Mutations of a nanobody directed at thioredoxin from Eubacteriales

A proline set in a helix is the most distinctive residue of this site on thioredoxin, a small redox protein from Eubacteriales. All structures and outcomes described here are model predictions, and none comes from experiment.

Target sequence: MLTELTNQNYNEVFSTEKPLVVEFYSPTCTHCKRTEAGLNEVAEEQGENVVIAKCDITANPALAQQYDVTQLPTLLFIKNGDIREKLVGFTHKLIIAENIKKLV

Starting nanobody sequence: QVQLQESGGGSVQAGGSLRLSCVASGSISSLLSMDWYRQAPGKQRELVAGILSDGRTYYGDFVKGRFTISRDNAKNTVYLQMDSLKPEDTAVYYCAALSYRSDWFLEFYWGHGTQVTVSS

A model of the two together, with the target as the first chain:
């Protein structure tokens, strides 16, 4: 189950010591829906080893601005508060899993 | 292309009020939000207030009910009513816009900023 990231819980979510993946999306974005399907599969496979969150930019445009999200979907791969990788556009679940491994 | 023009900045004594305006022009039909940010010397830029295309508003934590954002769609103008001003509100205030042009393209636009100075 993906965590919904908002302005209200942002600091809590980013404080994790686990690998963190954040998807920036919108409800009407078709490529986002495809990427989210892969994210859900990775979340089931990885369990509690990774935090996977998603952020609706139509409800949280300030977060999109903060991370300079110019295309959807955008995935951020984060460890200890540091952005280690930023992937733009549809991302297959195998590539998501590969990038999570780099965070361990 | 979106152009943003701020106005209404100036100097005021603590406890006073100012109203900032931001006029948007150009390709504005696809704007998702218009926002106000501020930056004081030596500090990071921070969100003050924003208004979404559907009318929902949001505010930075420090605002605590002192500022109100509003919009006049006929004039493509967003206002920031700033009441009960404090010296710590002194900053350059920037208008910003986010354009949601398609399923996957976003564009960010910034105004040039307007100075607000609050004296004690």

Numbering runs sequentially along each chain and follows no antibody scheme. The proline is target P61, and binder S33, L52, Y58 and L98 initially surround it. The binder's CDR3 runs along the target loop from V69 to L72, making backbone hydrogen bonds from W104 and L106. Mutations are always in the binder, and each mutant is compared with the parent sequence, meaning the best design up to that point.

1. L106->N, predicted binding outlook: likely negative. In the parent sequence, this CDR3 leucine lies against target I57, V69, T70 and L72 and shares a backbone hydrogen bond with T70. The mutant cannot be placed reliably on the target. A polar amide is presumably a poor match for this largely hydrophobic patch, and leucine is retained.

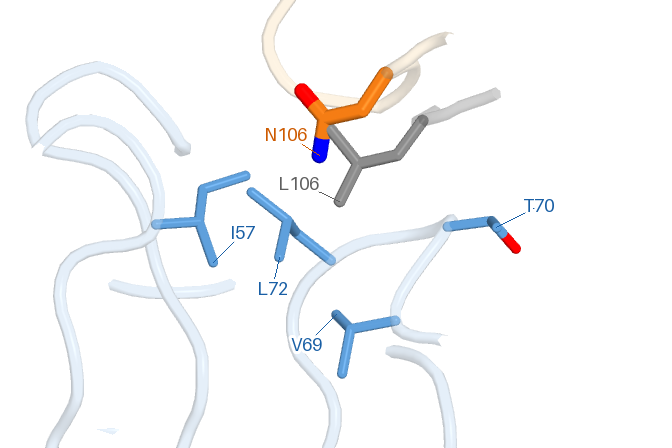
L106->N near target I57, V69, T70 and L72, with the old side chain in gray, the new one in orange and target residues in blue. The close-ups each come from a single predicted structure, whose polar contacts are dashed; the text goes by what most predictions agree on, which may be fewer bonds.

2. For the L52->Y/Y100->F mutant, binding to the target probably deteriorates. Binder L52, in CDR2, normally rests on target P61, while Y100, in CDR3, contacts and hydrogen-bonds to target S26. No dependable binding mode emerges. Added bulk beside the proline or loss of the tyrosine hydroxyl could be responsible, and neither mutation is kept.

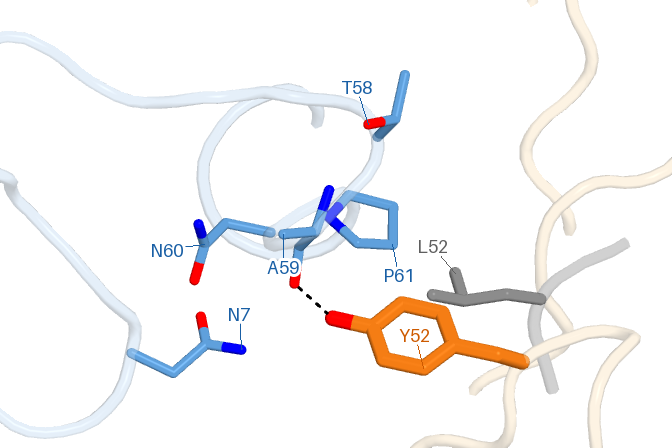
L52->Y near target T58, A59, N60 and P61.

3. When Y100->H is introduced into the parent sequence, predicted binding is essentially unchanged. Histidine only grazes target S26 and T28, whereas tyrosine has close contact and a hydrogen bond with S26. That bond therefore seems dispensable, at least when another polar ring takes the position. With no gain, tyrosine stays.

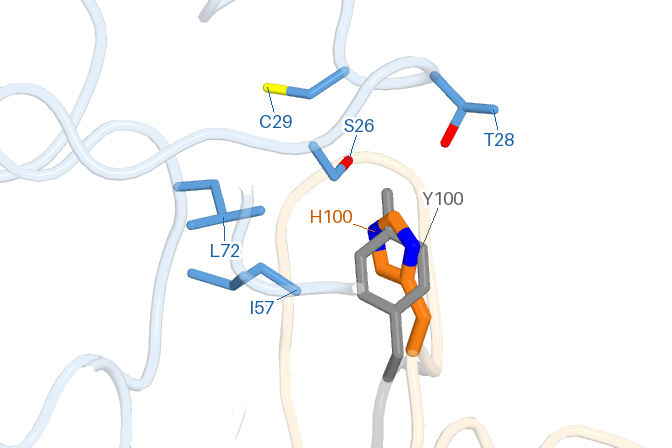
Y100->H near target S26, T28, C29, I57 and L72.

4. Bearing the F108->L mutation, the binder is expected to bind the target less strongly. This CDR3 phenylalanine covers target A64 and Q65 in the helix and V69 and T70 in the following loop. With leucine, the model settles on no clear arrangement. Hydrophobicity alone appears insufficient, perhaps because a broad ring is needed to span helix and loop, and the mutation is dropped.

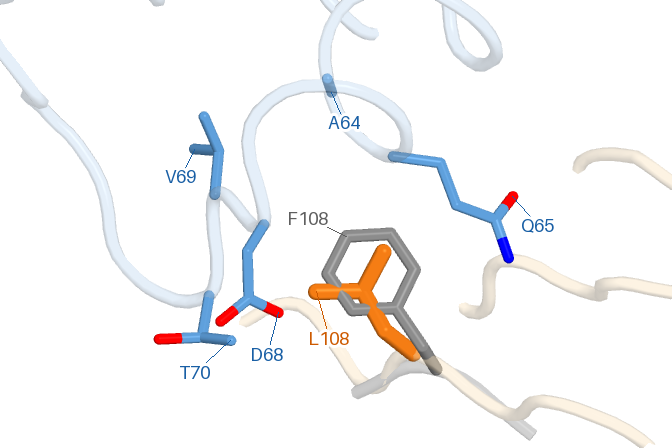
F108->L near target A64, Q65, D68, V69 and T70.

5. W104->D, predicted binding outlook: likely positive. The CDR3 tryptophan leans against target H31 and L72. Aspartate gives up those contacts but preserves the backbone hydrogen bond with L72, suggesting that the main chain matters more here than the large ring. The contacts do not explain the gain itself. This mutant becomes the parent sequence.

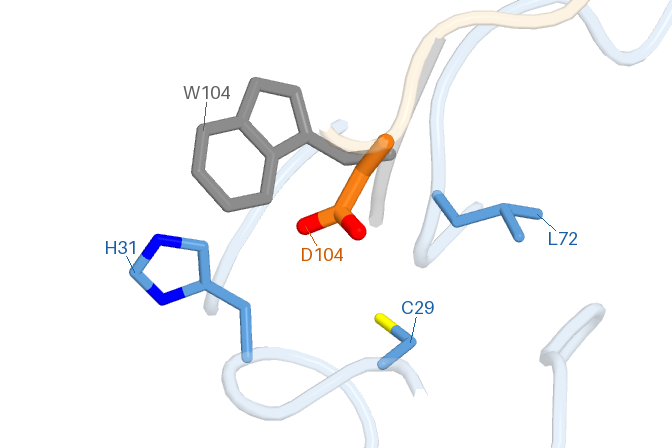
W104->D near target C29, H31 and L72.

6. For the F108->D mutant, binding to the target probably weakens. The ring that lies over target A64 and Q65 is replaced by a short carboxylate, and the position of the binder becomes uncertain. Aspartate would cover little of this surface and is costly to remove from water, so the parent sequence stands.

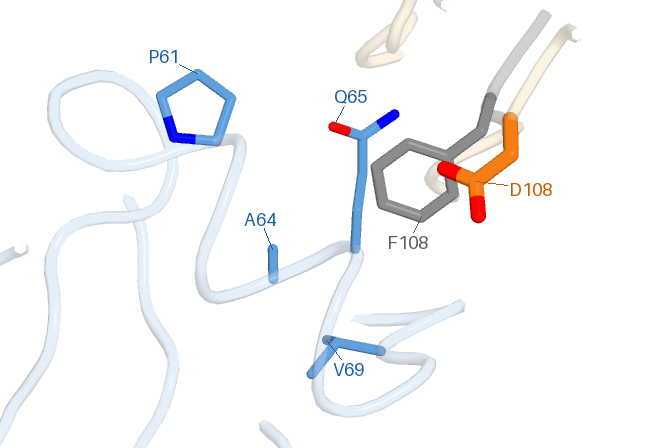
F108->D near target P61, A64, Q65 and V69.

7. When S33->I/Y58->S is introduced, predicted binding is greatly weakened. Binder S33, in CDR1, and Y58, in CDR2, both touch target P61, and the mutant yields no credible complex. Isoleucine may crowd the proline, or serine may leave it uncovered where the aromatic ring was. The effects cannot be separated, and both mutations are discarded.

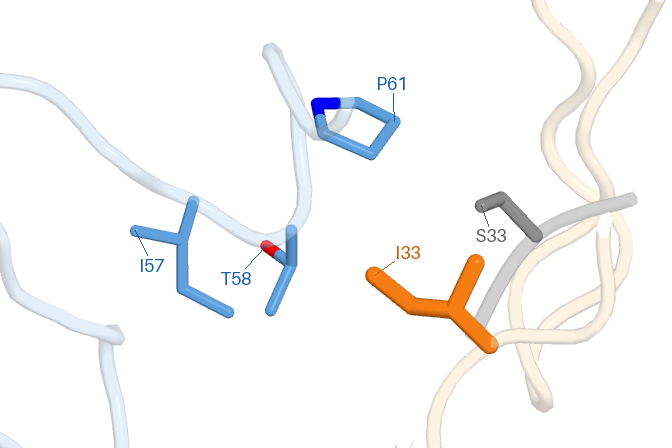
S33->I near target I57, T58 and P61.

8. Bearing F105->R, the binder is predicted to bind more strongly. The CDR3 phenylalanine rests against target Q71, whereas arginine only brushes T70 and Q71. Elsewhere, binder Y100 gains packing against target S26, I57 and L72, while binder L106 loses contact with target V69. A flexible, water-compatible side chain may suit these polar neighbours and let CDR3 settle differently. R105 joins D104 in the parent sequence.

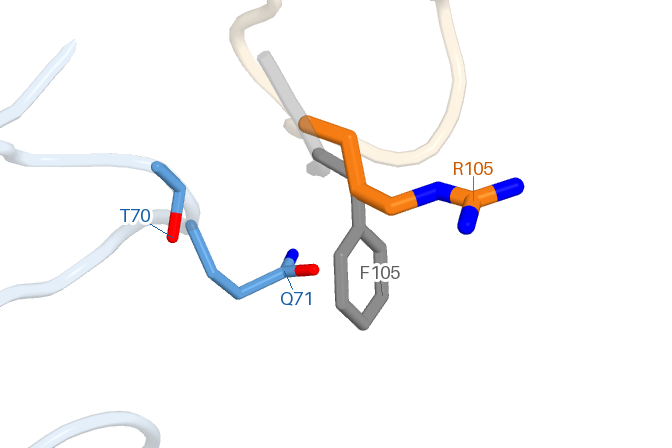
F105->R near target T70 and Q71.

9. L52->V, predicted binding outlook: likely negative. Leucine reaches both A59 and P61 of the target, but the shorter valine reaches only P61. New contacts of binder R56 with target A59, and of binder D104 with target L72, apparently do not compensate. The extra reach of leucine seems useful, and it is retained.

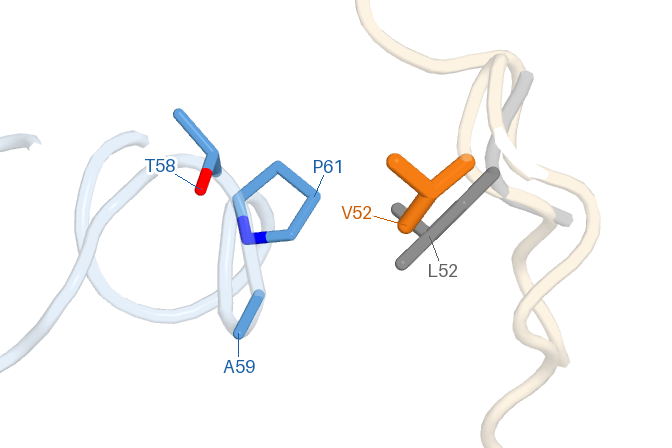
L52->V near target T58, A59 and P61.

10. For the S33->T/R105->D mutant, binding to the target probably deteriorates sharply. In the parent sequence, S33 adjoins target P61 and R105 lies loosely beside target T70 and Q71. The mutant has no well-defined placement. Threonine adds a branch next to the proline, and aspartate reverses a charge in a CDR3 that already holds D103 and D104. Either could be harmful, and neither is adopted.

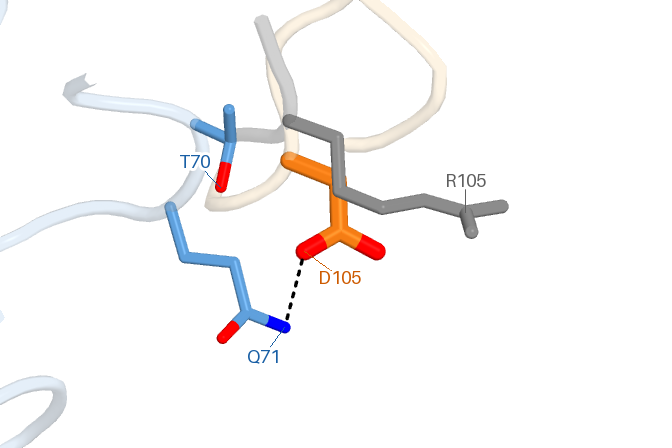
R105->D near target T70 and Q71.

11. When F108->E is introduced, predicted binding is much weaker. The phenylalanine's contacts with target A64 and Q65 give way to a complex that cannot be modelled with confidence. Although longer than aspartate, glutamate likewise lacks a flat nonpolar face, and its charge may be repelled by target D68 nearby. F108 remains.

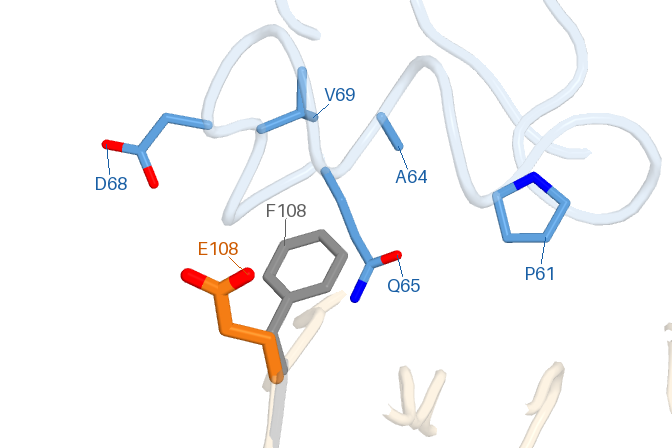
F108->E near target P61, A64, Q65, D68 and V69.

12. Bearing R105->Y, the binder is expected to bind less strongly. Tyrosine sits more firmly against target Q71 than arginine does, and binder L106 regains target V69. However, the backbone hydrogen bonds linking binder D103 and D104 to Q71 disappear. Both aromatic residues tried here fare worse than arginine, possibly because a ring against Q71 disturbs the neighbouring loop. Arginine is kept.

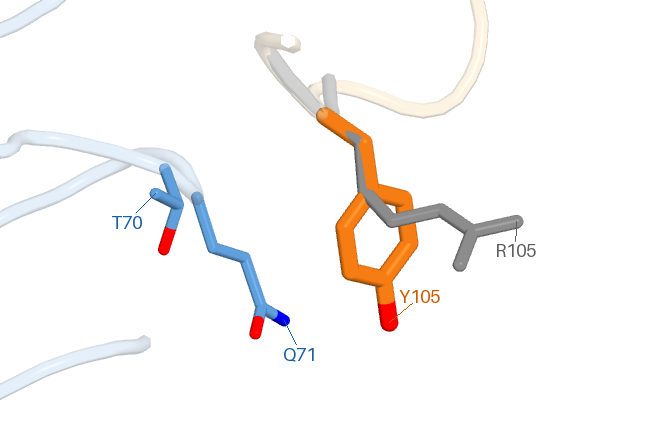
R105->Y near target T70 and Q71.

13. L106->D/F108->R, predicted binding outlook: likely negative. The binder adopts a different pose, in which D106 forms a salt bridge with target R34 and R108 has no persistent partner. The leucine's contacts with target I57, T70 and L72 are lost, as are its backbone bond to T70 and the phenylalanine's cover of A64 and Q65. The ion pair seems a poor exchange for these, and the parent sequence is unchanged.

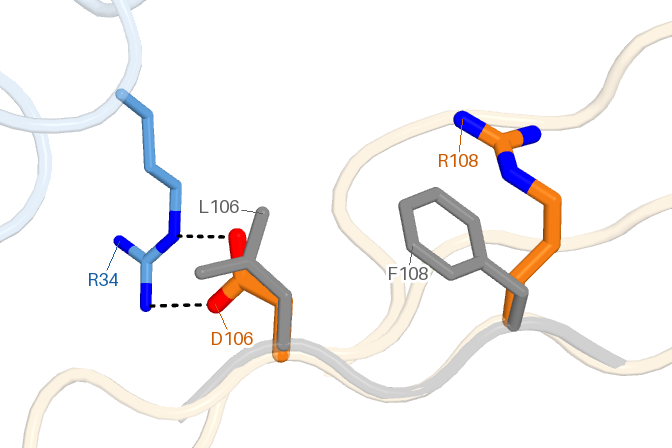
L106->D/F108->R with target R34, the old binder superposed on the new pose.

14. For the L106->A/F108->Y mutant, binding to the target probably falls steeply. No reliable docking geometry is found. Alanine is too short to fill the leucine's place among target I57, T70 and L72, and tyrosine adds a hydroxyl to the ring over target A64 and Q65. Since the mutations come together, tyrosine cannot be judged by itself. Neither is carried forward.

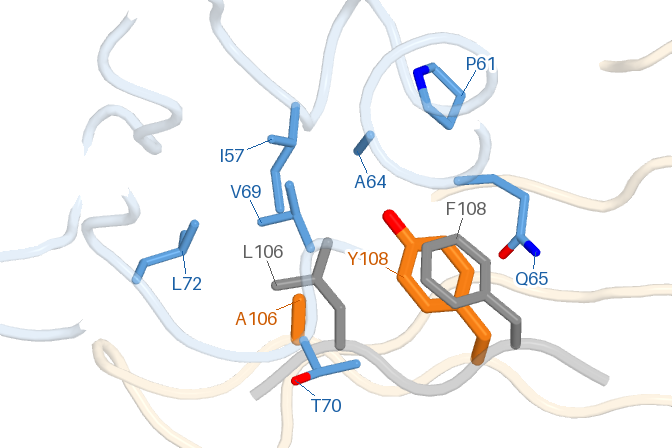
L106->A/F108->Y near target I57, A64, Q65, V69, T70 and L72.

15. When L32->I is introduced, predicted binding is improved. This CDR1 leucine touches target I57 and T58, while isoleucine touches only T58. Binder R105, L106 and F108 gain contacts with target Q71, V69 and T70, respectively, and binder Y100 loses its hydrogen bond to target S26 and its packing against S26 and I57. The altered branching may seat CDR3 more closely along the target loop. I32 enters the parent sequence.

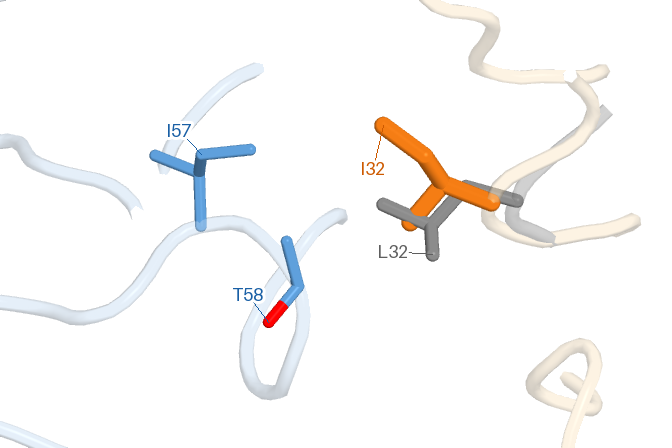
L32->I near target I57 and T58.

16. Bearing F108->N, the binder is predicted to bind far less strongly. Phenylalanine lies against target A64, Q65 and T70, but asparagine makes only glancing contact with Q65, V69 and T70. Binder W110 also loses target Q65, although binder Y100 gains target T58. A neutral amide thus fails as the acids do, which suggests that loss of the ring matters even without added charge. Phenylalanine is retained.

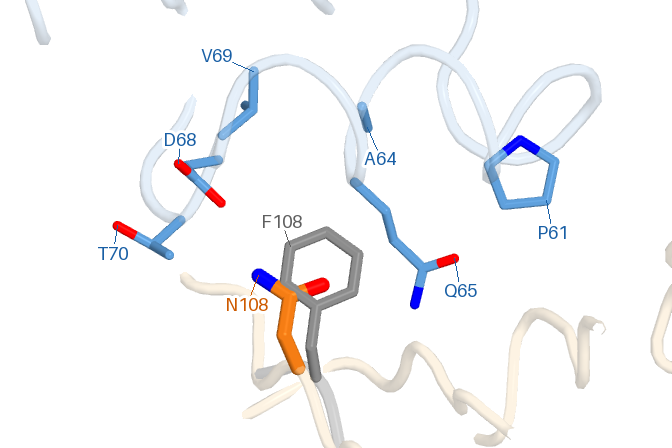
F108->N near target A64, Q65, V69 and T70.

17. L98->T/L106->I, predicted binding outlook: likely strongly positive. In CDR3, T98 keeps the contact with target P61, and I106 keeps those with target I57, V69, T70 and L72, including the backbone bond to T70. Binder Y100 recovers its hydrogen bond and packing with target S26, and binder I32 shifts from target T58 to I57. Binder Y58 and R105 lose target P61 and Q71, respectively. The β-branched residues may favor an extended CDR3 backbone, but neither can be credited alone. Both are adopted.

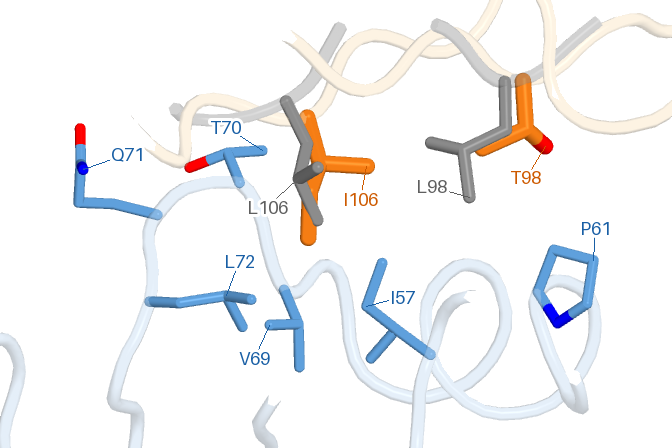
L98->T/L106->I near target I57, P61, V69, T70 and L72.

The best design overall carries L32->I/L98->T/W104->D/F105->R/L106->I. Its interface is modelled with confidence, and its predicted binding is far better than that of the starting nanobody.

Final nanobody sequence: QVQLQESGGGSVQAGGSLRLSCVASGSISSLISMDWYRQAPGKQRELVAGILSDGRTYYGDFVKGRFTISRDNAKNTVYLQMDSLKPEDTAVYYCAATSYRSDDRIEFYWGHGTQVTVSS

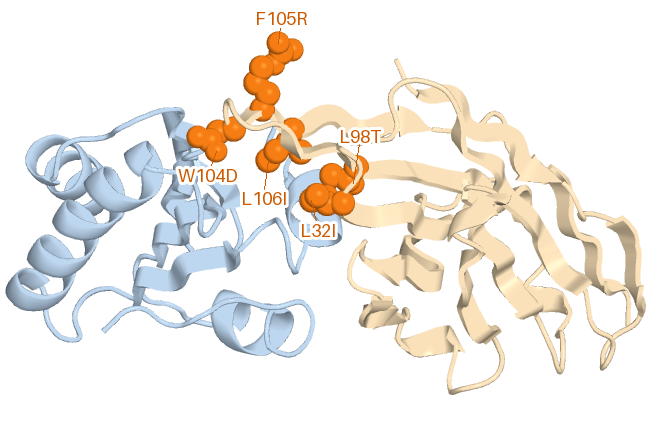
The final complex, with the target in pale blue, the binder in pale orange and side chains that differ from the start as orange spheres.

Against this target, the predictions favor a CDR3 that lies along the loop from V69 to L72, with backbone hydrogen bonds from binder D103 and D104 to target Q71, from D104 to L72 and from I106 to T70. Binder position 106 calls for a branched hydrophobic side chain, leucine or isoleucine, among target I57, V69 and L72. Position 108 calls for phenylalanine over target A64 and Q65, with binder W110 alongside. Aspartate is preferred to tryptophan at 104, and arginine to an aromatic ring at 105. Tyrosine or histidine serves at 100, near target S26.

Around target P61, the favored binder has serine at 33, leucine at 52 and threonine at 98, the last tested only together with I106, while isoleucine at 32 meets target I57. The predictions argue against polar or small residues at 106, smaller or charged residues at 108, and shortening L52. Enlarging S33 also warrants caution, although it is tested only alongside other mutations.